Nanobody mutations against a DUF952 protein

A lysine on a loop of the target, a DUF952 domain-containing protein from Parvularcula marina, brings a positive charge to a site rich in prolines and nonpolar side chains. Structures and outcomes here are all computed by a model, not measured in an assay.

Target: MSPFREGYLYRLCCPAQWDGLRKCEHVPYSPDDAHDGFFHMSTPVQVLETAAKHYAMHPKLVAIGCPDSAPGELLKWEPSRGGALFPHVYGDVLTEWFDHLVPLIKQADGYVPVPGAEENI

Starting nanobody: QVQLQESGGGLVQAGGSLRLSCVASGRTLSDDVVVWFRQAPGKERKFVAAIFDSLTFYAESVKGRFTISRDNAKNTVHLQMNSLKPEDTAVYYCHSYDDEKGADYWGKGTQVTVSS

Predicted structure:
């Protein structure tokens, strides 16, 4: 069973990054977010591919999740790699939106969830 | 050769406490993802707790009763088990993920028996 939830959006970060930002009001934009002008997120079916393609140098990742309703009108669905629609948030991203935590470990050909280790926060 | 060794199991009365330890040789655990699993007789291994850098994760059945922690000076991960119940009776296994090599290691397990 995938630990990722239908109707949720996920953001990847390293464990230390989440440990620090969970005490902050806002989730900071990455350099790529700042360059593109929106905060990148992934759907449940997109998140592992995103980890493998864009986060491959990280031995450990955490996917932090929020309901897709949390960004409200800030959420836009826009084409990206391969023409598929990806969730983009135009505006401030509040840490309080995120209520789900999924730890991921790197294996030879991508990332997998640590079995059973998801957390409601 | 990497080896994991669990210790600290035993027989305890319900309501009691035990502290399990997982010690590694041949590898430093400080950067590993370390997971405790347990296996009751005739059942599949089940997740208990994980330590993931500074983050910790717990199965719902043990939240508030069990605490996972890391002692890097001793290359050891602990599982503090409080308010033990007969349902906690199982062999407890330590499992370590080597994220750089994509390999994983299992200990041989330690028996925990909780009597009513």
């Amino acid at each position: 069973m995938s630990p990722f939830r239908e109707g949720y959006l996920y953001r990847l970060c390293c464990p230390a990054q989440w440990d620090g930002l969970r005490k902050c009001e806002h989730v900071p934009y990455s350099p790529d977010d700042a360059h593109d002008g929106f905060f990148h997120m992934s759907t449940p079916v997109q998140v592992l591919e995103t980890a493998a393609k864009h986060y491959a140098m990280h031995p450990k990742l955490v996917a932090i999740g929020c309901p897709d309703s949390a960004p409200g009108e800030l959420l836009k669905w826009e084409p990206s790699r391969g023409g598929a629609l990806f969730p983009h948030v135009y505006g401030d991203v509040l840490t309080e939106w995120f209520d789900h935590l999924v730890p991921l470990i790197k294996q030879a050909d991508g990332y997998v969830p640590v079995p059973g280790a998801e957390e409601n926060i | 050769q990497v080896q994991l060794q669990e210790s600290g199991g035993g027989l305890v009365q319900a309501g009691g406490s035990l502290r399990l330890s997982c010690v590694a040789s041949g590898r430093t655990l400080s950067d590993d993802v370390v997971v405790w699993f347990r296996q009751a007789p005739g059942k599949e291994r089940k997740f208990v707790a994980a330590i993931f850098d500074s983050l910790t994760f717990y199965a719902e059945s043990v939240k508030g009763r069990f605490t996972i922690s890391r002692d890097n000076a001793k290359n050891t991960v602990h599982l503090q088990m409080n308010s033990l119940k007969p349902e906690d009776t199982a062999v407890y296994y330590c499992h370590s993920y080597d994220d750089e090599k994509g390999a994983d290691y299992w200990g041989k397990g330690t028996q925990v028996t909780v009597s009513s």

That lysine is Lys60, with numbering sequential along each chain rather than by an antibody scheme. The starting binder meets it with CDR1, CDR2 and CDR3, while framework residues touch the target's Gly116, Ala117 and Glu119. Mutations are always in the binder, and each design is compared with the reference, the best design so far.

Is the F52Y+G102S design predicted to bind more tightly than the starting nanobody?

Prediction: No, far less tightly. In CDR2, Phe52 lies against the target's Pro15, Lys60, Leu61, Val62, Pro103, Leu104 and Val114. Tyrosine hydrogen-bonds to the Leu104 backbone but otherwise keeps only Pro15 and Pro103, so its hydroxyl may displace the ring. In CDR3, Ser102 newly touches target Ala108, while binder Asp99 loses its salt bridge to Lys60. The start remains the reference.

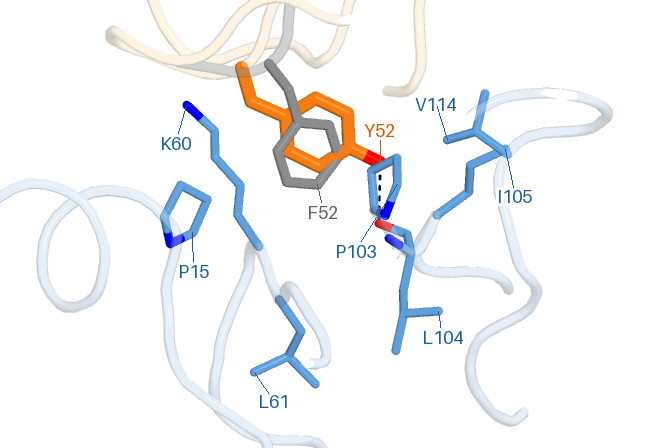
F52Y near target Pro15, Lys60, Pro103 and Leu104, with the old side chain gray, the new one orange and target residues blue. In every panel, a dashed line is a polar contact in that particular model; the text goes by what most predictions agree on, which may be fewer bonds.

Does F57I+Y97D make the binder stick better in the model?

Prediction: No, it makes binding much worse, and the model cannot place the binder reliably. In the reference, Phe57 of CDR2 covers target Leu101, Pro103, Ala117 and Glu119, and Tyr97 of CDR3 rests on Ile105. Aspartate seems a poor partner for that hydrocarbon side chain, though either mutation could be responsible.

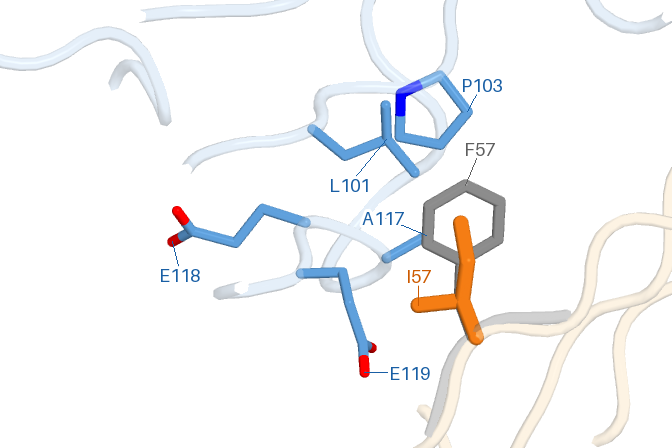
F57I laid onto the earlier design's pose, near target Leu101, Pro103, Ala117 and Glu119.

How does D53S+D99W change predicted affinity?

Prediction: It probably lowers it. Binder Asp53 in CDR2 and Asp99 in CDR3 both form salt bridges with target Lys60. Ser53 offers a hydrogen bond instead, and Trp99 keeps only the contact with target Pro59. Leaving the lysine without its acidic partners is a plausible cost.

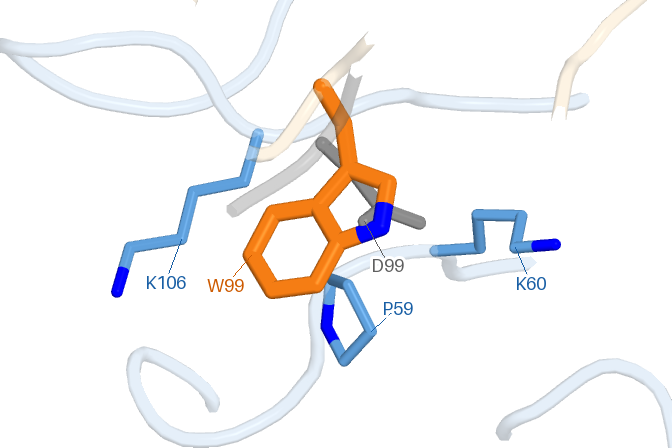
D99W beside target Pro59, Lys60 and Lys106.

Is F52M+T56N a help, a hindrance or neither for modelled binding?

Prediction: A help. Met52 touches only Pro15, Lys60 and Pro103 on the target, and CDR2 position 56 just grazes Glu119 either way. Framework Lys63 gains a hydrogen bond to the backbone of target Asn120, but binder Phe57 leaves Ala117 and Glu119, and Asp99 loses its salt bridge. Flexible methionine may settle more comfortably than a ring, yet the contacts do not readily explain the gain. This becomes the reference.

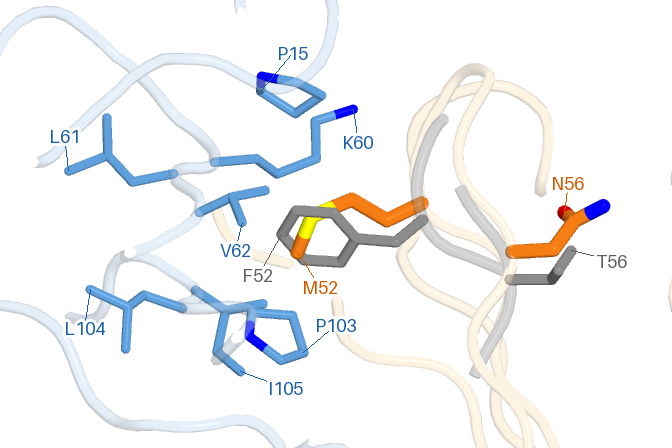
F52M+T56N with target Pro15, Lys60, Val62 and Pro103.

Would N56T+G102L be expected to hurt the binder's grip?

Prediction: No, it would improve it. The restored Thr56 remains at the fringe, near target Glu119. Gly102 has no lasting contact, whereas leucine reaches target Lys106, Gln107 and Ala108, and framework Phe37 picks up Pro115. Extra buried surface from the leucine is the likeliest explanation, although it is not tested alone. Both mutations carry forward with Met52.

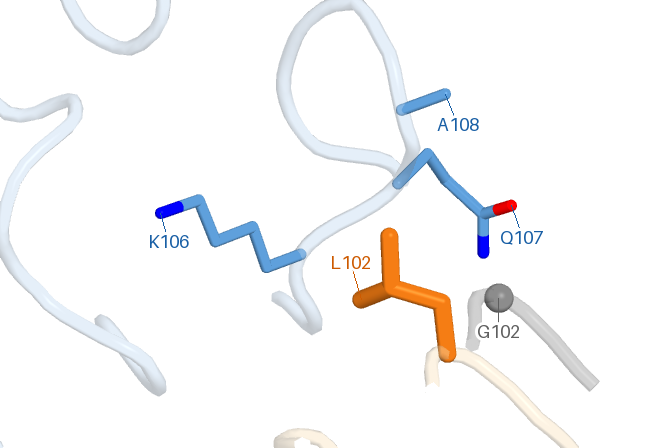
G102L beside target Lys106, Gln107 and Ala108.

Is V33T+F57L predicted to be affinity-enhancing, affinity-reducing or neutral?

Prediction: Affinity-enhancing. In CDR1, Thr33 keeps valine's contact with target Ile105 but leaves Lys60. Leu57 covers target Leu101 and Pro103 as phenylalanine does, so this patch apparently needs no aromatic ring. Binder Met52 gains Val62, while Phe37 loses Pro115 and Asp53 loses Pro15. The smaller leucine may let CDR2 seat better, but neither mutation can take sole credit. This is the new reference.

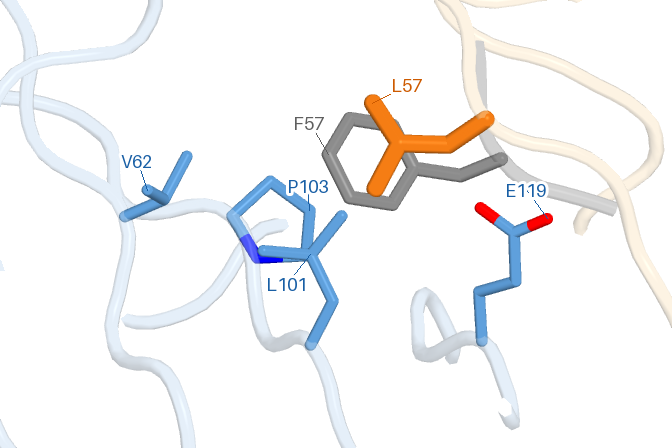
F57L near target Val62, Leu101, Pro103 and Glu119.

Does the D53F+Y58R design bind more tightly than the reference in the model?

Prediction: No, less tightly. Phe53 touches target Pro15 and Lys60 but cannot form aspartate's salt bridge. Next along CDR2, position 58 only brushes target Glu118 and Glu119, and arginine makes no ion pair with them. Added packing seemingly fails to repay the lost charge.

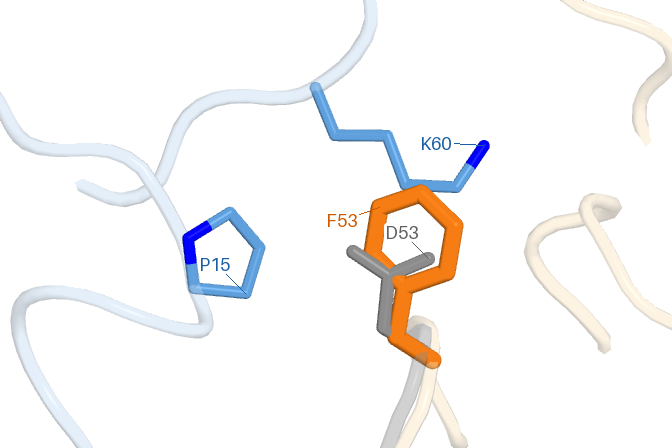
D53F beside target Pro15 and Lys60.

Is D32N+D53M expected to make the binder stick better?

Prediction: No, it makes binding much worse, with no dependable bound arrangement. In the reference, Asp32 of CDR1 skims target Lys60 and Asp53 pairs with it. Both replacements are neutral, so the loss of negative charge around the lysine is a reasonable suspect.

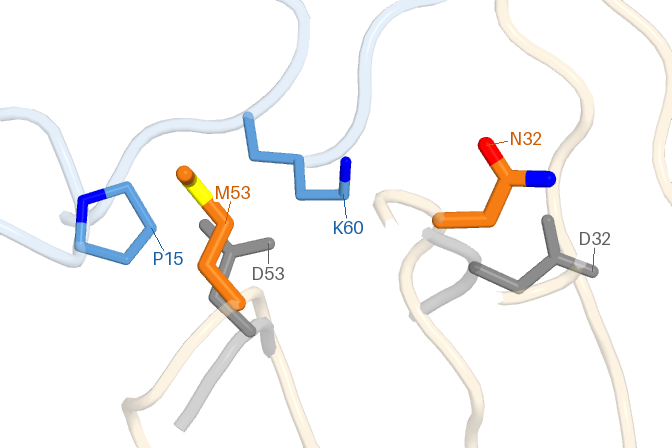
D53M+D32N with target Pro15 and Lys60.

How does V35T+L55Y change modelled affinity?

Prediction: It probably lowers it sharply, and the binder's placement becomes uncertain. In the reference, Val35 of CDR1 meets target Val114, and Leu55 of CDR2 nestles against Pro15 and Trp18 on a target helix. Threonine adds polarity to a nonpolar contact, and tyrosine may be too long for the space by the helix.

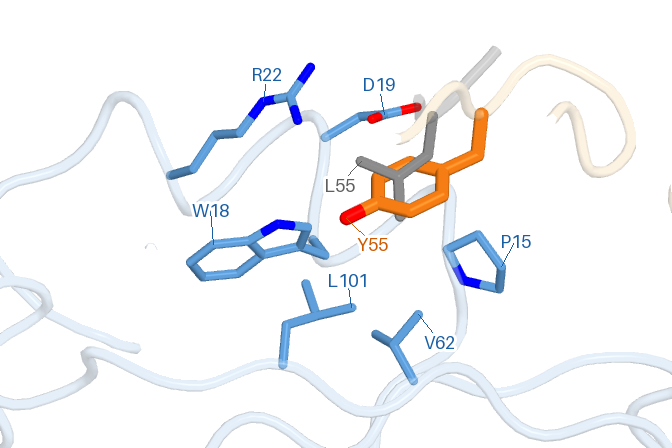
L55Y near target Pro15, Trp18, Asp19 and Arg22.

What is the computed verdict on D53G+D99E: help, hindrance or neither?

Prediction: A large hindrance. Gly53 gives up the salt bridge and hardly reaches target Lys60. In the reference, Asp99 again touches target Pro59 and pairs with Lys60, and Glu99 preserves both interactions. Binder Val35 loses Val114, and Met52 loses Val62. An acid at 99 apparently cannot make up for the missing one at 53.

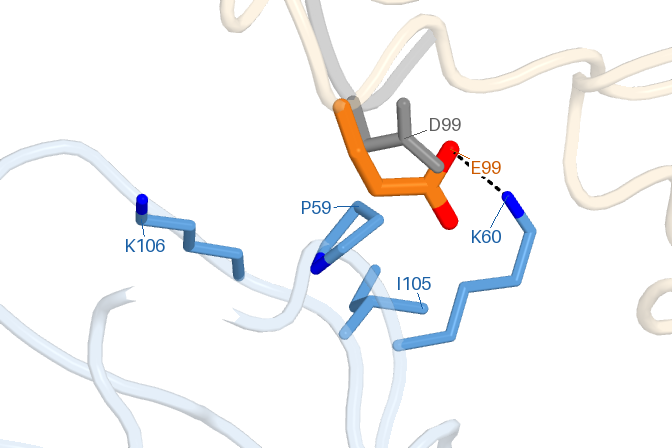
D99E beside target Pro59, Lys60 and Ile105.

Would L57N+Y97W weaken the binder's predicted grip?

Prediction: Yes, greatly, and the model settles on no trustworthy complex. Asparagine puts a polar amide where Leu57 covers target Leu101 and Pro103. Tryptophan needs more room than Tyr97 occupies beside target Ile105. Either could disrupt the fit.

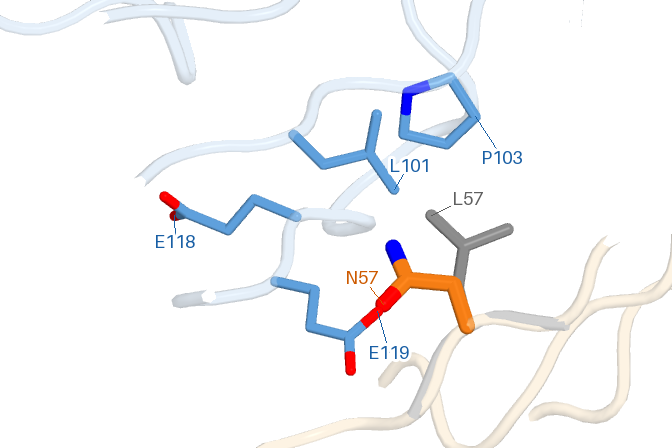
L57N laid onto the earlier design's pose, near target Leu101, Pro103 and Glu119.

Does the model class Y97I+D99L as affinity-enhancing, affinity-reducing or neutral?

Prediction: Strongly affinity-reducing. Ile97 still touches target Ile105, and Leu99 lies against Pro59, Lys60 and Ile105 but forms no salt bridge. Binder Leu57 gains Glu119, while Val35, Met52 and Leu102 lose Val114, Val62 and Lys106, respectively. A greasier CDR3 seems to sacrifice both charge pairing and fit elsewhere.

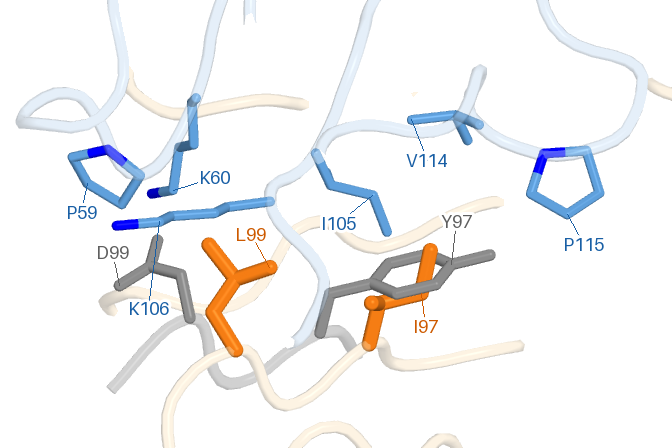
D99L+Y97I with target Pro59, Lys60, Ile105 and Lys106.

Is the L55I+Y97G design expected to bind more tightly than the reference?

Prediction: No, far less tightly, and its position on the target is unresolved. Isoleucine branches closer to the backbone than Leu55 and may fit target Pro15 and Trp18 differently. Glycine removes the ring that rests on target Ile105 and could loosen CDR3. Their separate effects are unknown.

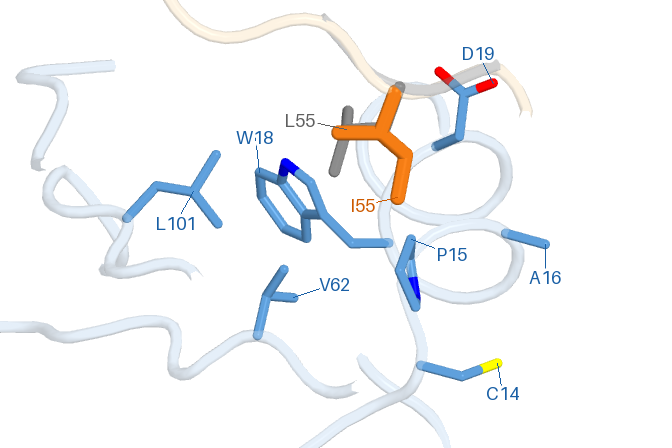
L55I laid onto the earlier design's pose, near target Pro15, Trp18 and Asp19.

Does D31E+M52V improve how well the binder sticks in the model?

Prediction: No, it makes binding worse. CDR1 position 31 hydrogen-bonds to target Lys60 through its backbone, and glutamate preserves this. Val52 keeps target Pro15 and Lys60 but falls short of Val62 and Pro103, which methionine reaches. Binder Leu57 gains Glu119, but the shortened side chain at 52 probably matters more.

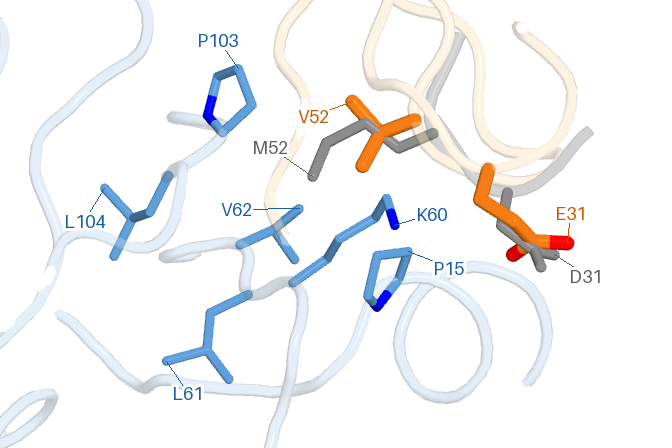
M52V+D31E with target Pro15, Lys60, Val62 and Pro103.

How does L55Y+L102Q change expected affinity?

Prediction: It probably lowers it a great deal, leaving no reliable binding geometry. Tyrosine again replaces the leucine against target Pro15 and Trp18, and polar glutamine replaces the one along Lys106, Gln107 and Ala108. The similar result with V35T+L55Y casts suspicion on Tyr55 without clearing Gln102.

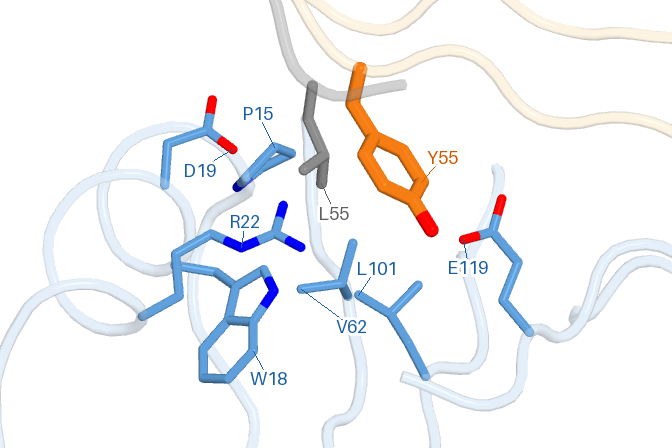
L55Y near target Pro15, Trp18, Val62 and Leu101.

Is D32W+D99E a help, a hindrance or neither for predicted binding?

Prediction: A hindrance. Trp32 finds no consistent partner, whereas aspartate skims target Lys60. Glu99 touches Pro59 and Lys60 but, unlike in D53G+D99E, forms no salt bridge, and binder Leu57 gains Glu119. The longer acid may pair less dependably, and losing Asp32's charge may contribute.

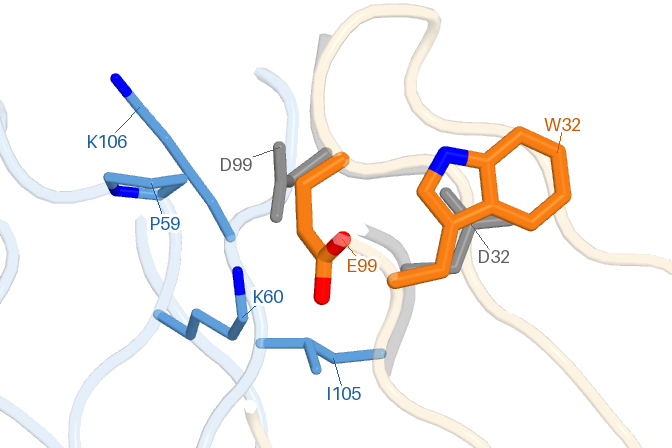
D99E+D32W with target Pro59, Lys60 and Ile105.

The best design overall carries V33T+F52M+F57L+G102L. It is predicted to bind far better than the start, with a confidently modelled interface.

Final nanobody: QVQLQESGGGLVQAGGSLRLSCVASGRTLSDDTVVWFRQAPGKERKFVAAIMDSLTLYAESVKGRFTISRDNAKNTVHLQMNSLKPEDTAVYYCHSYDDEKLADYWGKGTQVTVSS

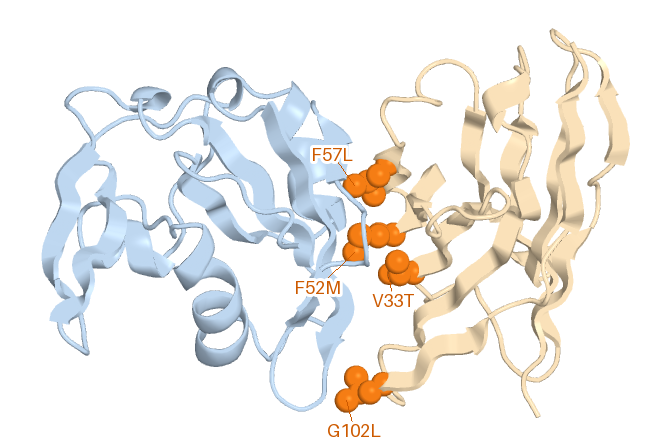
The whole final complex, with the target pale blue, the binder pale orange and side chains that differ from the start shown as orange spheres.

What does this target want from a binder? The predictions favor aspartates at binder positions 53 and 99 to pair with Lys60, supported by the backbone of residue 31. Around them they favor medium-sized nonpolar side chains: Met52 over target Pro15, Val62 and Pro103, Leu55 against Pro15 and Trp18, Leu57 on Leu101 and Pro103, and Leu102 along Lys106 to Ala108. Binder Tyr97 and Thr33 cover Ile105, Val35 meets Val114, and Ser54 hydrogen-bonds to Asp19. From the framework, Phe47 rests on target Gly116 and Ala117, while Lys63 engages Glu119 and Asn120.

The predictions disfavor designs that replace either aspartate or Tyr97, or that put tyrosine or valine at 52, tyrosine or isoleucine at 55, isoleucine or asparagine at 57, or a polar side chain at 102. Because every mutation is tested with a partner, these preferences remain inferences, strongest where different pairings agree, as at 53, 55, 97 and 99.